Ferrous iron transport protein A from Alphaproteobacteria poses a problem of mixed chemistry. At the site considered here, leucine, isoleucine and proline lie among glutamates, lysines and an arginine, and much of the surface is loop. A binder must cover the scattered nonpolar groups without stripping water from charges that it cannot pair.

The target sequence was: MMNRRHSADKALPLALAGEGEHVRIHGLKGGKGLTRRLMDLGLALGSEVRIIQRRPGGAMIVARGNLRVALGAGMAQKVMVTISPPEKPRDDEMLANGAAA

The starting binder, a nanobody, was: QVQLQESGGGLVQPGGSLRLSCAASGFTDSDYIMGWFRQAPGKEREFVAASRPSLGVTNYADSVKGRFTISTDNAKNTVYLQMNSLNSGDTAVYYCAAAVKVRYGGGVYLSFGYWGQGTQVTVSS

Computed backbone of the complex, before any changes:
């Protein structure tokens, strides 16, 4: 299956996502301290979040389930996300979910 | 059908400048991200810069901030990457890419479904 790619080559800053859109936390440009800060906020790598609100100056509010998290502009610029639809499910996921064709 | 074509690559001396262009056609949605990625030999493709005009947002990789500027010419549907103060670490194939909105499972996502073929930038003394 040639279209399964490492998601890092599609990652871009969270700051580019619009309200209502879903993105997946892919990585951080800020080292261990920034990673710890995100985990303290409940945003583990690989988490899917939805953009709730964009604020003037680049700050954002995102949601992971019922959890709402405010991110400053600096964090929004350093959080890397993948913005593609959920990856094509494997055969067992496709059978279980009946999801994307 | 969206089509993207890069141009403007070439050989340049360290400290020099180049301007890349990406001509776009076939967009039917006014809310898209135009971006530049690059790939050096043996390396993974990495984000360089992107613009989302509908939101008035641009963003740059830390490695190029202050040296590269993304801009647009709406009359020509063209996105530019002005690259100044080039160094050998900037040698790569540069790709233009576009992300558009898609609906999936009741949610709205973006997908980088459109890529140019790439243009080579070589910084050599």
């Amino acid at each position: 299956m040639m279209n399964r790619r490492h998601s890092a080559d599609k990652a871009l800053p969270l700051a580019l996502a619009g309200e209502g859109e879903h993105v997946r936390i892919h990585g951080l440009k800020g080292g261990k301290g920034l990673t710890r800060r995100l985990m303290d906020l409940g945003l583990a790598l690989g988490s899917e979040v939805r953009i709730i609100q964009r604020r003037p100056g680049g700050a954002m509010i995102v949601a992971r389930g019922n959890l709402r998290v405010a991110l400053g502009a600096g964090m929004a610029q350093k959080v890397m996300v993948t913005i593609s639809p959920p990856e094509k499910p494997r055969d067992d996921e496709m059978l279980a979910n009946g999801a994307a064709a | 059908q969206v089509q993207l074509q890069e141009s403007g690559g070439g050989l340049v001396q360290p400290g020099g400048s180049l301007r890349l262009s990406c001509a776009a056609s076939g967009f039917t949605d006014s809310d898209y991200i135009m971006g530049w990625f690059r790939q050096a030999p043996g390396k993974e493709r990495e984000f360089v810069a992107a613009s989302r005009p509908s939101l008035g947002v641009t963003n740059y990789a830390d490695s190029v901030k202050g040296r590269f500027t993304i801009s647009t010419d709406n009359a020509k549907n063209t996105v530019y990457l002005q690259m100044n103060s080039l160094n050998s670490g900037d040698t790569a194939v540069y790709y233009c890419a576009a992300a558009v909105k898609v609906r999936y499972g009741g949610g709205v996502y973006l997908s980088f479904g459109y890529w140019g073929q790439g243009t080579q930038v070589t910084v050599s003394s």

Residues are numbered sequentially along each chain, not by an antibody scheme. Computation, not experiment, supplied every structure and every verdict on whether binding rose, fell or held steady. Each variant was made from the incumbent, the best design up to that point, and compared with it.

The first variant combined I33D, L55T and Y104W. In the binder, I33 of CDR1 had grazed target L12 and L16, L55 of CDR2 had rested against target R54, and Y104 of CDR3 had covered target P85 and P86. The combination was predicted to weaken binding greatly, and no reliable pose emerged. A carboxylate beside two leucines may have been costly, but its effect could not be separated from the others.

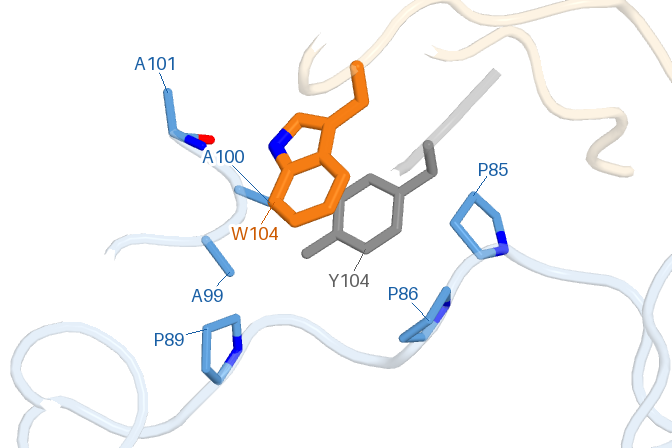
Y104W, overlaid on the earlier pose near target P85, P86 and P89, with the old side chain gray, the new one orange and target residues blue. Throughout, dashed lines are the polar contacts of just the one model drawn; a bond that most other predictions lack is treated as absent in the text.

Y109F removed the hydroxyl from a CDR3 tyrosine that lay against target H22, E48, S84, P85 and P86 and hydrogen-bonded to E48. The variant scored level with the incumbent, which stayed. Phenylalanine lost E48 but kept the other contacts, suggesting that the ring mattered more than the hydrogen bond.

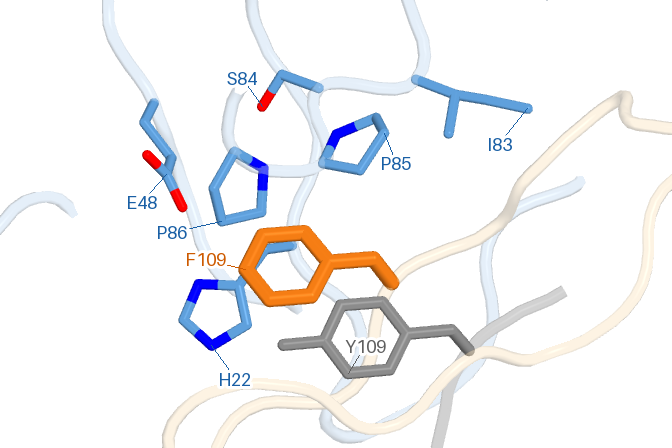
Y109F among target H22, E48, S84, P85 and P86.

F112L replaced a CDR3 ring that had packed against target L12 and I83. The substitution was computed to be favorable and was carried forward. Leucine met target K10 and L12, while binder N59 reached target Q77, binder L110 reached target A17, and binder A50 left target L16. The smaller side chain may have let neighboring parts of the interface settle differently.

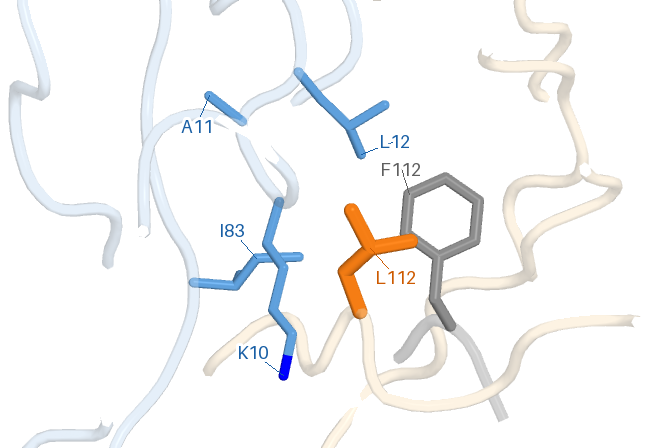
F112L beside target K10, L12 and I83.

Y104L exchanged the ring on target P85 and P86 for a branched aliphatic group. Predicted binding was essentially unchanged, and tyrosine was retained. Leucine found no steady partner, so this position's contact with the prolines appeared to contribute little.

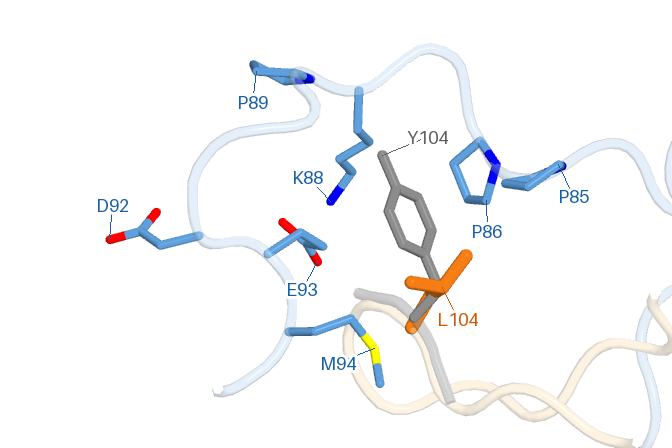
Y104L near target P85, P86 and P89.

L110M altered a CDR3 residue that touched target A17, E21 and I83. The predicted effect was positive, and the variant became the incumbent. Methionine packed against E21 and I83, and its backbone regained the starting design's hydrogen bonds to the backbone of target I83 and S84. Binder F37, A50 and V102 picked up target K10, L16 and P85, respectively. A flexible, unbranched side chain perhaps made side-chain packing and backbone pairing easier to reconcile.

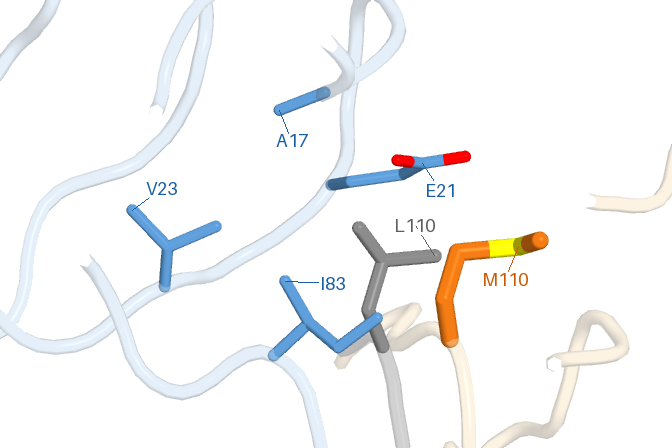
L110M beside target A17, E21 and I83.

I33V trimmed one carbon from a residue in only glancing contact with target L12, L16 and I83. It scored below the incumbent and was dropped. Valine still grazed the leucines but not I83, and the contacts just gained by binder F37, A50 and V102 disappeared. Isoleucine may therefore have supported the surrounding interface.

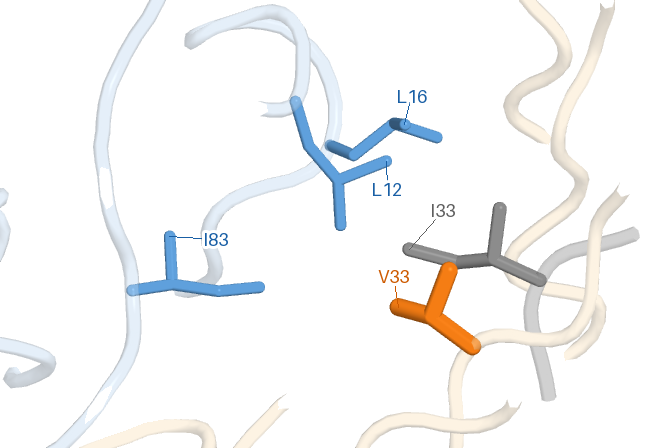
I33V facing target L12, L16 and I83.

S111G removed a CDR3 side chain that had brushed target S84 and P85. The substitution was computed to be unfavorable and was not kept. Glycine lay loosely by target I83 and S84, and binder A50, V102 and L112 each lost a packing contact. Added backbone freedom plausibly loosened the loop.

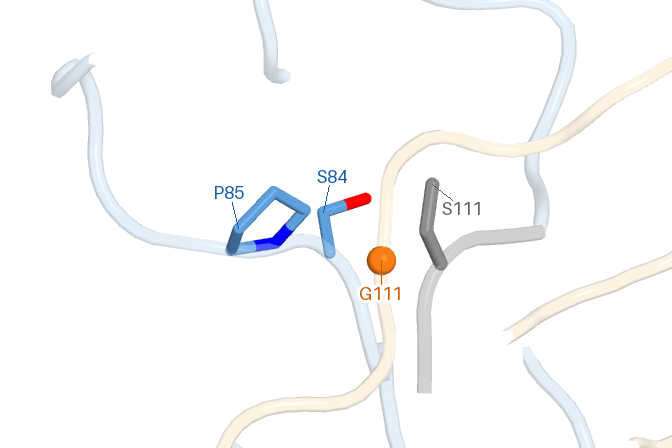
S111G next to target S84 and P85.

A50H, V57N and Y104F were introduced together. Binder A50 and V57, both in CDR2, had touched target L16, while Y104 lay against target P85, P86 and P89 and hydrogen-bonded to the P86 backbone. The variant was far inferior by the score and could not be placed with confidence. Since position 104 had earlier tolerated leucine, crowding or polarity around target L16 was the likelier cause, although neither CDR2 substitution was tested alone.

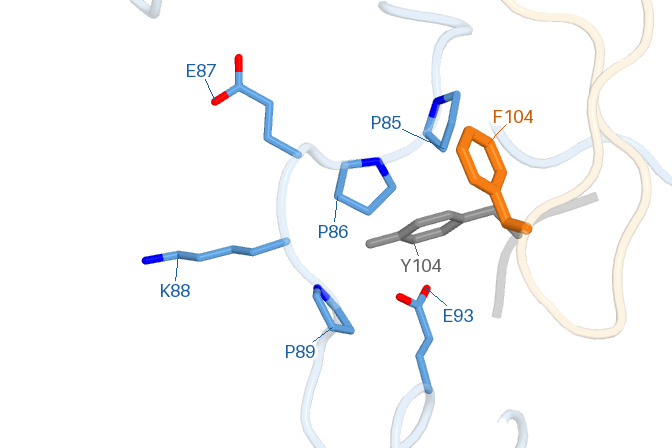
Y104F, overlaid on the earlier pose near target P85, P86 and P89.

V108R put a positive charge on a CDR3 residue that held target H22 through backbone hydrogen bonds. The predicted effect was neutral, and valine stayed. Arginine preserved the backbone pairing with H22 and added contact with target G20, but formed no salt bridge to the nearby glutamates. This position seemed to work mainly through its backbone.

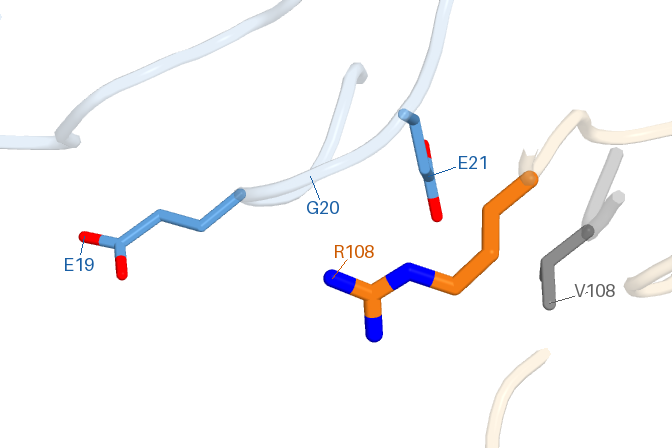
V108R near target E19, G20 and E21.

L112P changed a residue that now touched target K10, L12 and I83 and bonded through its backbone to target S84. It was predicted to weaken binding severely and was discarded. Proline only skimmed K10 and I83, the S84 bond vanished, and binder N59, V102 and V108 also lost interactions. Proline lacks an amide hydrogen and restricts the backbone, and either property could have disturbed the loop.

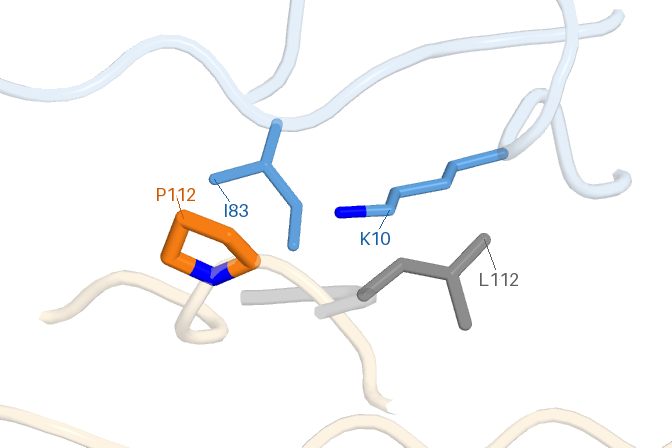
L112P near target K10 and I83, with the old binder overlaid on the new pose.

V102M, Y109S and M110Y all fell within CDR3. Binder V102 had touched target P85, Y109 had spanned target H22, E48 and S84 through P86, and M110 had engaged target E21, I83 and S84. The variant scored far below the incumbent. In a shifted pose, M102 had no steady partner, S109 scarcely reached target I83, and Y110 touched I83 without the backbone bonds. Binder V108 also let go of target H22. Loss of the ring at 109 and added bulk at 110 were both plausible causes.

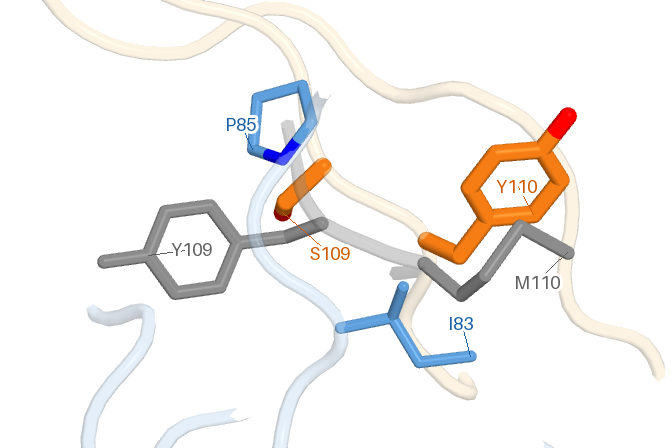
Y109S and M110Y near target I83 and P85, with the old binder overlaid on the new pose.

L55G deleted the side chain that leaned on target R54. The predicted effect was negative, so leucine remained. Glycine made no lasting contact, which suggested that nonpolar packing against the arginine had been useful, though greater CDR2 flexibility could also have contributed.

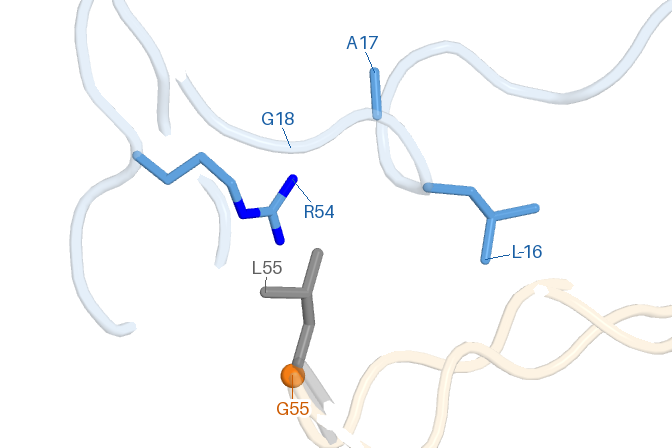
L55G near target L16, A17, G18 and R54.

L55N, Y104T and Y109H replaced, respectively, the binder's contact with target R54, its ring on target P85, P86 and P89, and its ring between target H22 and the prolines. Together they were computed to be strongly unfavorable. Asparagine only grazed R54, threonine had no steady partner, and histidine retained just H22 and P85. New contacts from binder I33 and F37 apparently could not offset the packing lost across several positions.

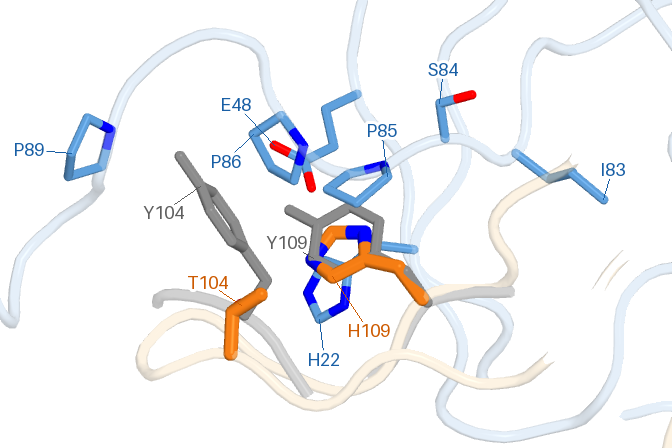
Y109H and Y104T near target H22, E48, P85 and P86.

Another variant joined N59G, S111A and G113Y. Binder N59 had packed against target P13 and Q77, S111 had brushed target S84 and P85, and G113 had lacked a steady partner. The set was predicted to strengthen binding, and all three substitutions were carried forward. Y113 lay against target P85, K88, P89 and M94, whereas G59 and A111 made only light contact. Binder V57 gained target A15 and the backbone of binder T58 bonded to target Q77, although binder A50 lost target L16. The new aromatic surface was an attractive explanation, but CDR2 may also have fitted better, and no substitution was isolated.

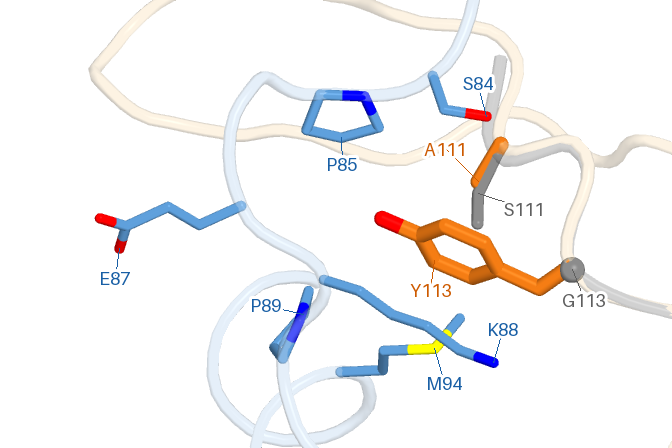
G113Y and S111A near target S84, P85, K88, P89 and M94, with the old binder overlaid on the new pose.

G59L, V108Q and Y109E followed. Binder G59 had skimmed target P13, L16 and Q77, V108 had paired with the backbone of target H22, and Y109 had kept its broad contact, including the bond to target E48. The predicted effect was strongly negative, and the incumbent stood. Leucine gained packing on target P13, A15, L16 and Q77, but the pose moved, Q108 lost H22, and E109 only grazed target S84. A new salt bridge from binder K101 to target E21 did not compensate. Replacing a ring with a carboxylate near target E48 was a likely contributor.

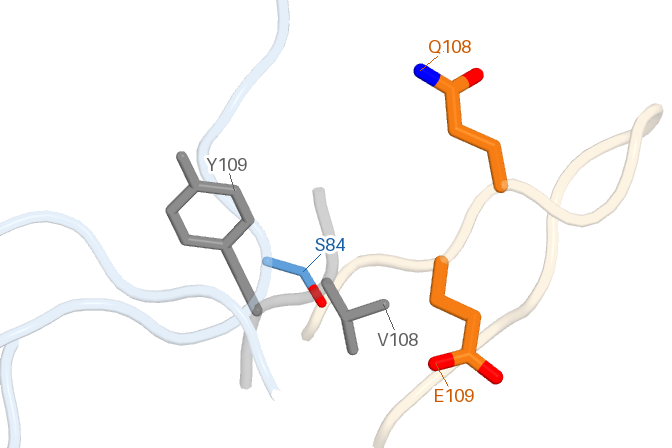
Y109E and V108Q near target S84, with the old binder overlaid on the new pose.

L55I moved the branch point of the side chain resting on target R54. The score did not meaningfully distinguish the two, and leucine was kept. Isoleucine made the same contact, consistent with a need for nonpolar bulk more than for one exact shape.

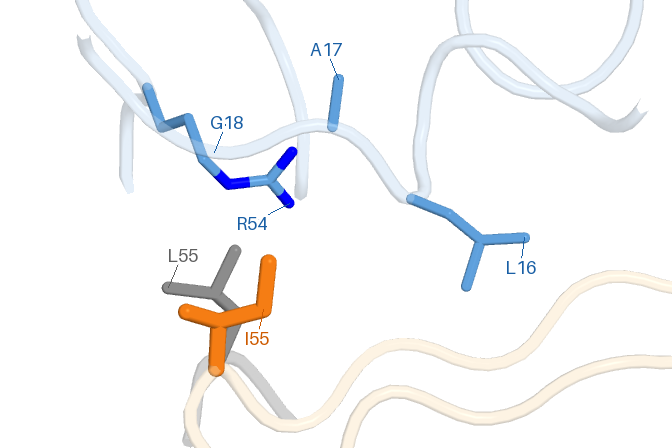
L55I near target L16, A17, G18 and R54.

The best design overall carried N59G, L110M, S111A, F112L and G113Y. It scored far above the starting nanobody, and its interface was predicted with confidence.

Its sequence was: QVQLQESGGGLVQPGGSLRLSCAASGFTDSDYIMGWFRQAPGKEREFVAASRPSLGVTGYADSVKGRFTISTDNAKNTVYLQMNSLNSGDTAVYYCAAAVKVRYGGGVYMALYYWGQGTQVTVSS

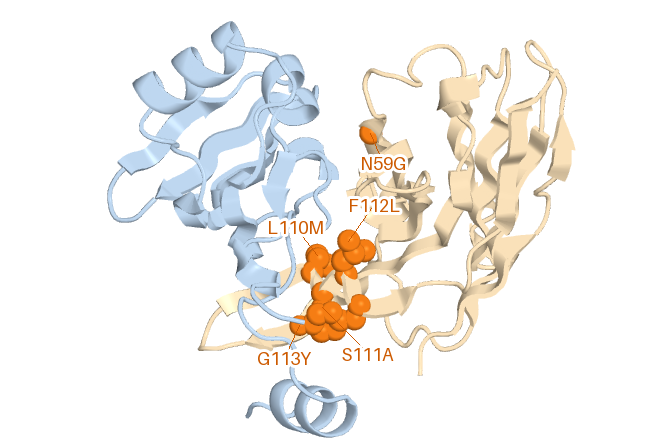
The final complex, with the target pale blue, the binder pale orange and side chains that differ from the start as orange spheres.

The predictions favored a binder whose CDR3 paired its backbone with target H22, I83 and S84, through positions 108, 110 and 112, and surrounded those bonds with nonpolar packing. They favored tyrosine or phenylalanine at binder position 109, methionine at 110 and leucine at 112. Tyrosine at 113, reaching the target's proline-rich loop, was favored in company with glycine at 59 and alanine at 111. Outside CDR3, isoleucine was preferred to valine at 33, and leucine or isoleucine suited 55. Binder F47 on target L12 and P13, and the salt bridge from binder R52 to target E21, were present in both the starting and final models but were never varied. Position 104 tolerated leucine and 108 tolerated arginine, without predicted gain.

The predictions disfavored proline at binder position 112 and glycine at 55 or 111. Less certainly, because the evidence came from combined substitutions, they also disfavored polar or charged groups facing target L12 and L16, and serine, histidine or glutamate in place of the binder's ring at 109.